# Swapping side chains on a minibinder for a LysR substrate-binding domain

A phenylalanine juts from one of the target's helices, beside a β-strand whose edge is free to pair with another. The target is a LysR substrate-binding domain-containing protein from Gammaproteobacteria, and the binder is a 70-residue minibinder.

Target sequence: SADIDTQILLIETLALVVSRHHPLAKQMAIDLPTLNAQSLVLLSREFATREQIEHYCRQHDIAPNVLMEANSLSAVIEMVRHTQLTTLLPSNIAHNYDELVAITLAPSLLQRTAVLLQRKGAYQSAATNAFVALAHEVCSNTVESNALFFK

Starting binder: DDDDDDDGYSPVTVEISFQGLPPERFVLLFIDDDGDPPPATSRRKAFEEFSPFLRQISDRAPIDSYRPVQ

In silico complex, binder last:
């Protein structure tokens, strides 16, 4: 608003996240029929990510099978790591786990942007400058699509 | 502090302690393509959605700690 500035930290796009041993792990992208055929473990409806997933499915008239819901991110990740279940999560999450692979959705899911809120005219501390610089570094180094991130 | 604050939408405040610097609070928010914040969600779940990003920051910098602020 008028007294608050925003700085962009990260732009997230949802992807299909699977174990690196999953049959789909070598795919560059998957289409709607393939996604619609998957058995999913998803975050519960308490998460903003779940609303994005529901919006995508409505927008594209698909209803993949949601076998399980979990009320924590770690539970979803552990189920995906140890089973043949798949999930939908921000693609950057896979970069934290060697055993996970993010597979691009075609068509792409809606993006969301993580921003830092600051009072207009506030002095920029050393910690703030470091945080913002690191956020931009993470974005530029996370995937080949980083060059497309700002285009 | 014995219940989640589910009274609708709010930004997430995280306290981060970079090595050699005083702890500082950062106010974070997700916004969609239209520039709107997401629908109402719990603060705990909102912080959890920032956790992977914060971990990536922590992996690249000498950060002593980070935690949600109530």
């Amino acid at each position: 608003s008028a007294d608050i500035d925003t700085q962009i930290l990260l732009i997230e796009t949802l992807a299909l996240v699977v174990s690196r041993h999953h049959p789909l792990a070598k795919q560059m992208a998957i289409d709607l029929p393939t996604l619609n055929a998957q058995s999913l473990v998803l975050l519960s409806r308490e998460f903003a990510t779940r609303e994005q997933i529901e919006h995508y499915c409505r927008q594209h008239d698909i209803a993949p099978n949601v076998l399980m819901e979990a009320n924590s991110l770690s539970a979803v990740i552990e189920m995906v790591r140890h089973t043949q279940l798949t999930t939908l999560l921000p693609s950057n999450i896979a970069h934290n786990y060697d055993e996970l692979v993010a597979i691009t959705l075609a068509p792409s899911l809606l993006q969301r942007t993580a921003v830092l809120l600051q009072r207009k005219g506030a002095y920029q501390s050393a910690a703030t400058n470091a945080f913002v610089a690191l956020a931009h570094e993470v974005c530029s180094n996370t995937v080949e699509s980083n060059a497309l991130f700002f285009k | 502090d014995d219940d989640d604050d589910d009274d609708g939408y709010s930004p997430v405040t995280v306290e981060i302690s970079f090595q050699g610097l005083p702890p500082e609070r950062f106010v974070l928010l997700f916004i969609d393509d239209d520039g709107d914040p997401p629908p109402a969600t719990s603060r705990r779940k909102a912080f959890e959605e920032f956790s992977p990003f914060l971990r990536q920051i922590s992996d690249r910098a000498p950060i002593d700690s980070y935690r949600p602020v109530q």

That phenylalanine is target F131. At the start, the binder's second strand pairs with target T113, V115 and L117, while its helix runs from target F47 toward V138. Each candidate swaps binder residues in the best design so far and is compared with it. All structures and outcomes here come from computer prediction, and none from an assay.

## 1. I16->L/D33->T/P52->I

Predicted affinity is much lower. Binder L16 still meets target F131, and loop residue 33 moves from target L110 to Q111. In the helix, I52 keeps proline's contacts with target L73 and I93 but loses a backbone hydrogen bond to N96. These modest changes hardly explain the drop.

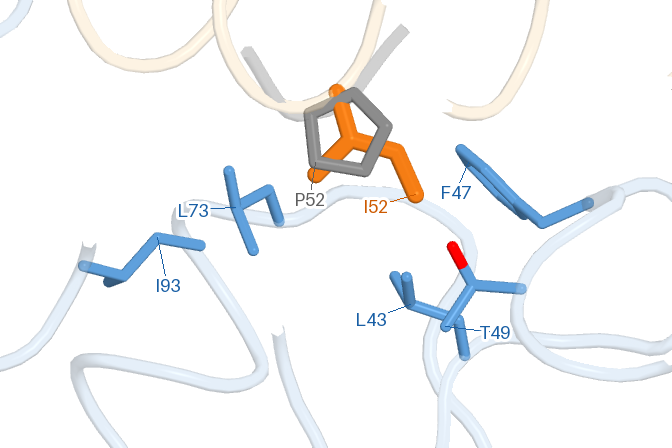
P52->I near target L73 and I93, with the old binder laid onto the new pose, the old side chain gray, the new one orange and target residues blue. These views use one predicted model apiece and draw its polar contacts as dashes; some don't hold up in repeat predictions, and the text doesn't count them.

## 2. L28->F/E49->H

Computed binding goes down sharply, and the binder cannot be placed reliably. Its strand residue L28 lay against target L116 and F131. Its helix residue E49 formed a salt bridge with target R112 and hydrogen bonds to A48 and T49. Histidine lacks that negative charge, and phenylalanine may crowd the strand, so either could be responsible.

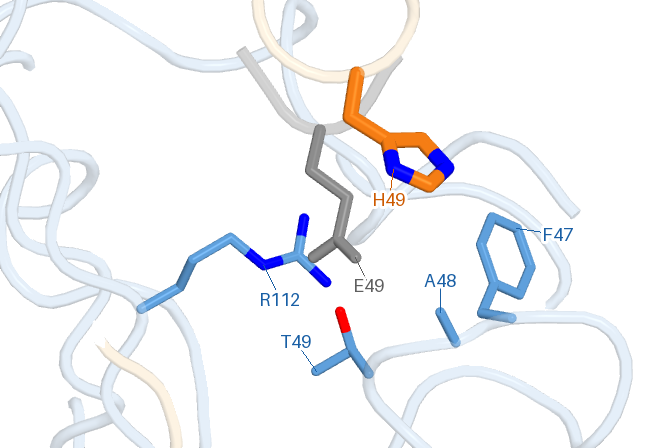
E49->H beside target F47, A48, T49 and R112.

## 3. E24->P/F26->N/Q56->A

Predicted affinity is far lower, with no dependable binding mode. The swaps remove the groups that hydrogen-bonded to target S125 and T128 (binder E24) and to N92 and N96 (binder Q56). They also take away the ring of binder F26, which rested on target L116 and F131. Their separate costs are unknown.

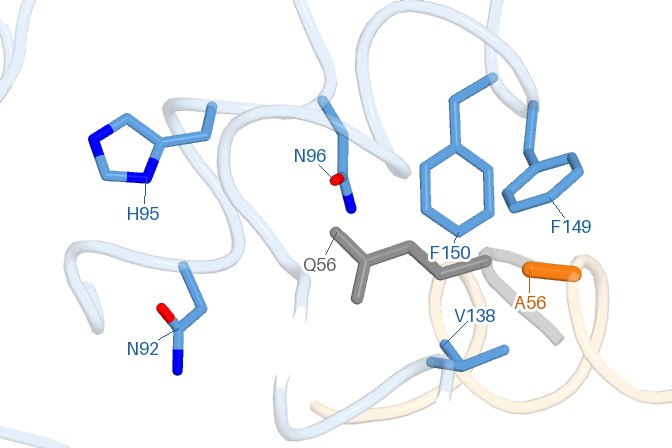
Q56->A near target N92, N96 and V138.

## 4. L29->N/D33->N/R60->H

Computed binding is about the same. Binder N29 still pairs with target V115, a backbone interaction that needs no particular side chain. Binder N33 gains a hydrogen bond to target T113, while H60 gives up the salt bridge to target E137. Gain and loss may cancel, or both may matter little.

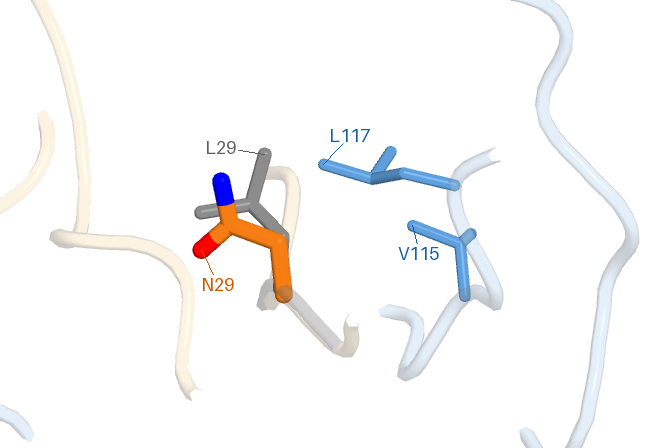
L29->N beside target V115 and L117.

## 5. E24->H/V27->M

Predicted affinity hardly moves. On the binder's second strand, H24 keeps the hydrogen bond to target S125 but not T128, and M27 pairs with target L117 as valine did. A negative charge at 24 appears unnecessary.

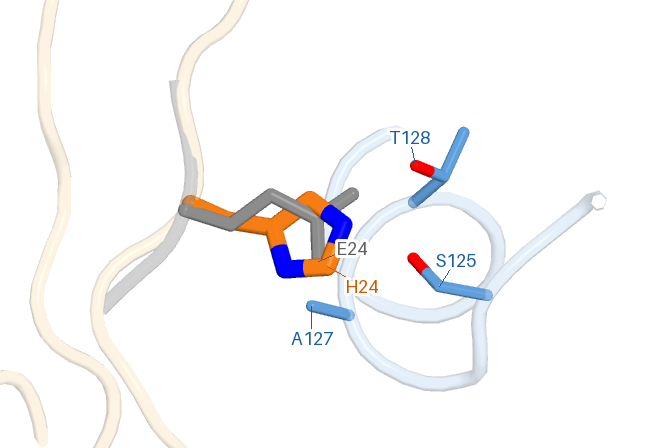
E24->H near target S125, A127 and T128.

## 6. L21->F/P38->I

Computed binding goes up, and both loop swaps are carried forward. Binder P38 touched only target A48, whereas I38 also reaches Q52 and R112. Binder F21 loses leucine's steady contact with target A126 and A127. The added nonpolar surface at 38 is the likelier source of the gain, though neither swap is tested alone.

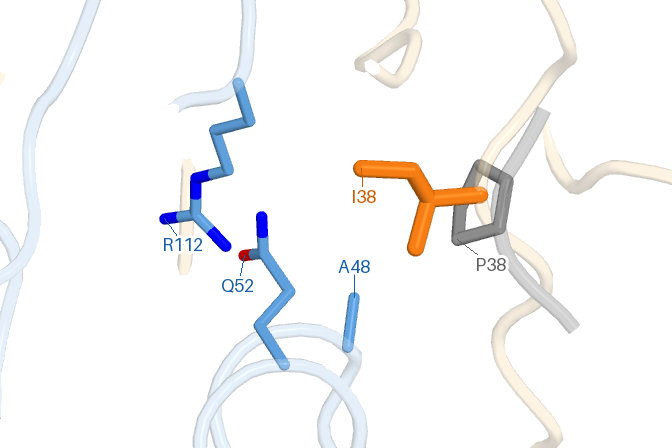
P38->I among target A48, Q52 and R112.

## 7. D6->I/P37->Y/K45->A

Predicted affinity is essentially unchanged, so these swaps are set aside. Binder I6 makes no lasting contact, and Y37 only grazes target L117. Shortening binder K45 removes its hydrogen bond to the backbone of target N71, but binder R44 takes that over and, with S42, engages target E46. The neighbors seem to compensate.

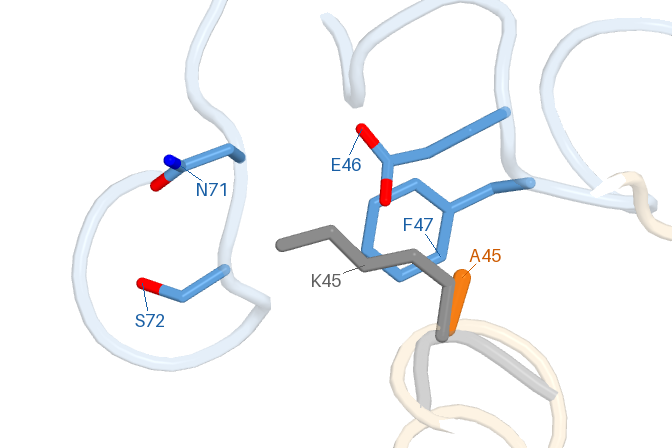
K45->A beside target E46, F47 and N71.

## 8. F18->M/E48->D

Computed binding holds level. On the binder's first strand, M18 keeps target F131 and trades A127 for A130. In the helix, the shorter D48 loses its hydrogen bond to target L73 and only brushes F47 and L73. Neither the ring at 18 nor that bond looks essential.

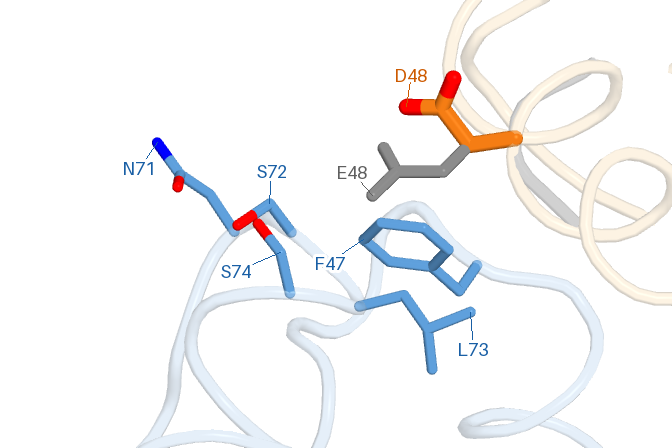
E48->D near target F47, S72 and L73.

## 9. D6->I/L29->A

There is no clear change in predicted affinity. Binder I6 now touches target I4, and A29 retains both the pairing with target V115 and the contact with L117. As with asparagine, the backbone seems to do the work at 29.

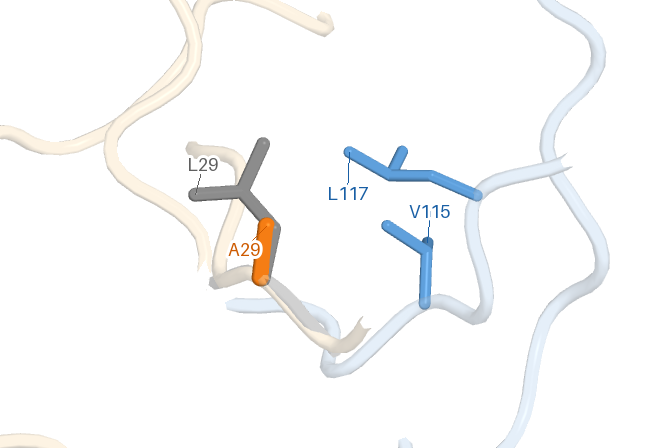
L29->A beside target V115 and L117.

## 10. E24->D/L54->S

Computed binding goes down steeply, and the binder shifts. Its D24 no longer bonds to target S125 and T128, and its helix residue S54 loses leucine's contact with target F131. A small polar side chain is a poor partner for an aromatic ring, which may explain the drop, but the swaps are not separated.

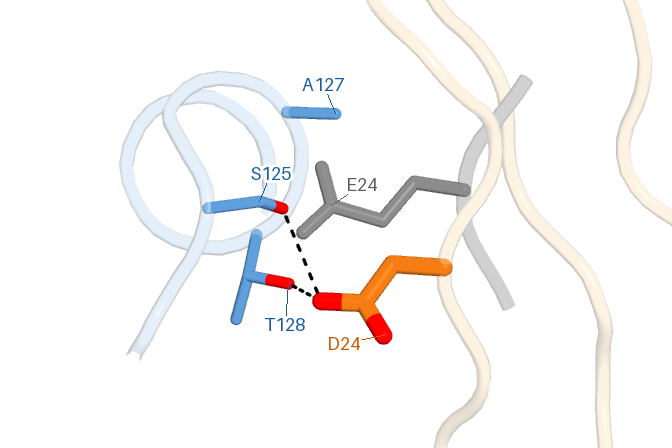
E24->D near target S125, A127 and T128.

## 11. F26->H/F30->V/P39->H

Predicted affinity is much lower, and the binder's position becomes uncertain. Its F26 covered target L116, T128 and F131, its F30 covered R112 and A114, and its P39 was peripheral. A more polar ring at 26 and a shorter side chain at 30 plausibly weaken the strand's packing.

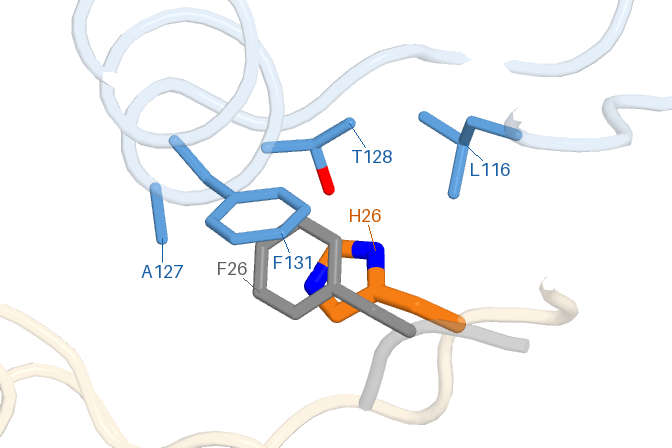
F26->H among target L116, T128 and F131.

## 12. E24->N/L54->F

Computed binding stays roughly where it was. Binder N24 rests on target A127 without the bonds to S125 and T128, and F54 makes only glancing contact with target F131. Those bonds therefore look dispensable, which points toward serine at 54 as the problem in candidate 10.

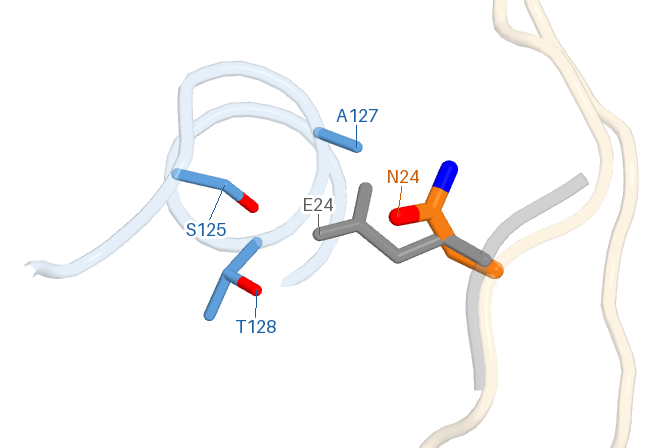
E24->N near target S125, A127 and T128.

## 13. L28->I/F30->V/P52->Q

Predicted affinity is far lower, and the binder settles differently. Its I28 leaves target L116 and F131 for L9, V30 scarcely reaches target T113 and A114, and Q52 loses target L73 and I93. Both strand and helix give up nonpolar contacts, so no single swap can be blamed.

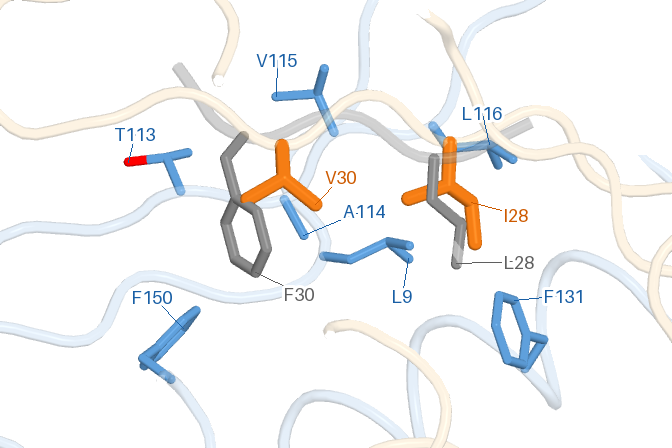
L28->I/F30->V near target L9, A114, L116 and F131.

## 14. F30->L/R55->E

Computed binding is little changed. Binder L30 meets target R112 and A114 as phenylalanine did, while E55 in the helix drops a contact with target N96. Given the results with valine, position 30 may need reach more than an aromatic ring.

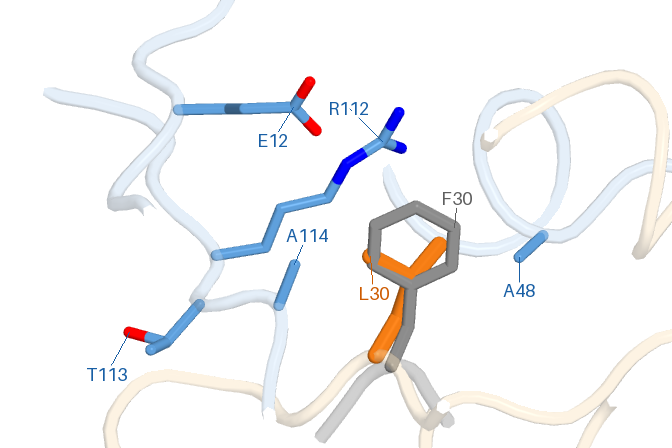
F30->L beside target R112 and A114.

## 15. F18->L/L29->A/K45->A

Predicted affinity is higher, and this becomes the best design so far. Binder L18 meets target A130 and F131, where phenylalanine met A127 and F131, and binder F21 gains target A130. Binder A29 keeps its pairing with target V115. With A45, binder S42 and R44 again engage target E46. Both alanines appeared in neutral candidates, so the gain may come from L18 or from the combination.

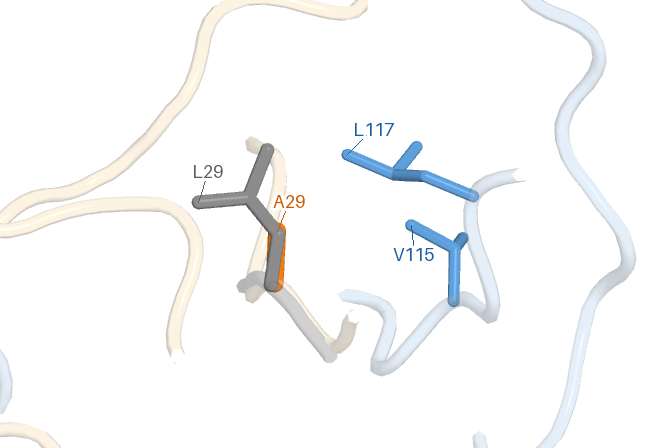
L29->A next to target V115 and L117.

## 16. F30->P/A40->V/I57->M

Computed binding goes down by a wide margin. Binder P30 abandons target E12, R112 and A114 for A48, which loop residue V40 also touches. In the helix, M57 keeps isoleucine's contacts and adds target V138. Proline, which fits β-strands poorly, is the leading suspect, though not a proven one.

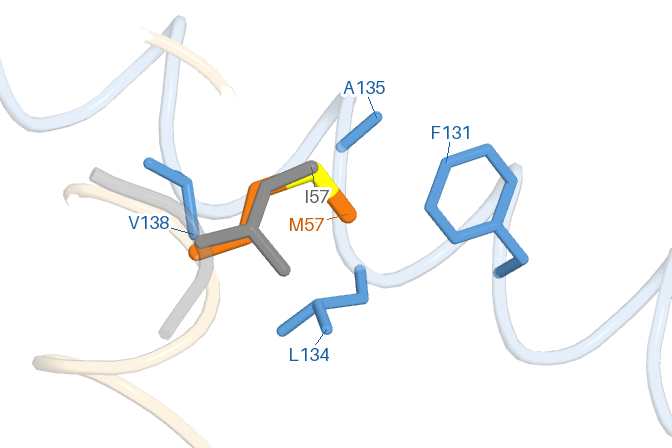
I57->M among target F131, L134, A135 and V138.

## 17. A45->L/P52->L/R60->L

Predicted affinity is much lower. Binder L45 still touches target E46 and F47, but binder S42 and R44 lose their bonds to E46, perhaps through crowding. Binder L52 keeps target L73 and I93, and L60 keeps V138 while trading N141 for E137. Every replacement of P52 accompanies a large drop, hinting that proline shapes this helix, but other swaps are always present.

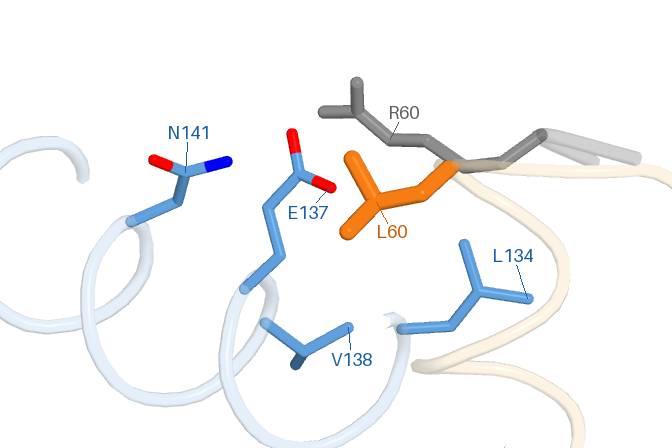
R60->L near target E137, V138 and N141.

## The resulting design

Candidate 15 is the best overall. It carries F18->L/L21->F/L29->A/P38->I/K45->A, with a confidently modelled interface and higher predicted affinity than the start.

Final binder: DDDDDDDGYSPVTVEISLQGFPPERFVLAFIDDDGDPIPATSRRAAFEEFSPFLRQISDRAPIDSYRPVQ

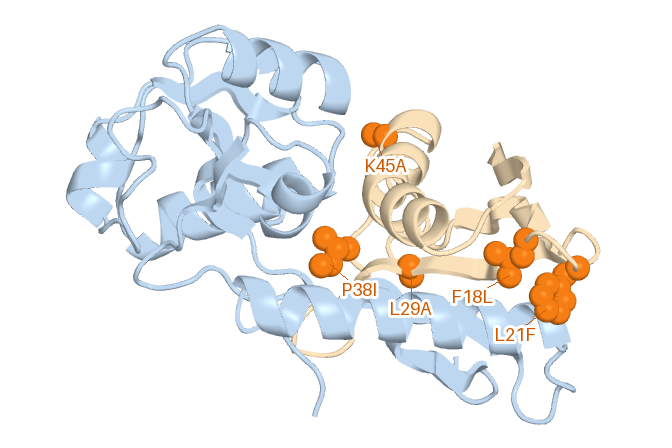
The whole final complex, with the target pale blue, the binder pale orange and side chains that differ from the start as orange spheres.

## What this target wants from a binder

The predictions favor nonpolar side chains around target F131, supplied by binder I16, L18, F26, F53, L54 and I57, with L28 on neighboring target L116. They also favor a binder strand whose positions 27, 29 and 31 pair with target L117, V115 and T113. Alanine suffices at 29, while 30 appears to need the reach of phenylalanine or leucine.

Around target E46, F47, A48 and R112, the favored binder has isoleucine at 38, alanine at 45 beside S42 and R44, and glutamate at 49 for the salt bridge. Proline at 52 is worth keeping against target L73 and I93. Binder positions 24, 48 and 55 accept some change.

The swaps to avoid, all judged in combination with others, are polar residues at binder 26 or 54, valine or proline at 30, phenylalanine or isoleucine at 28, and replacements of E49 or P52.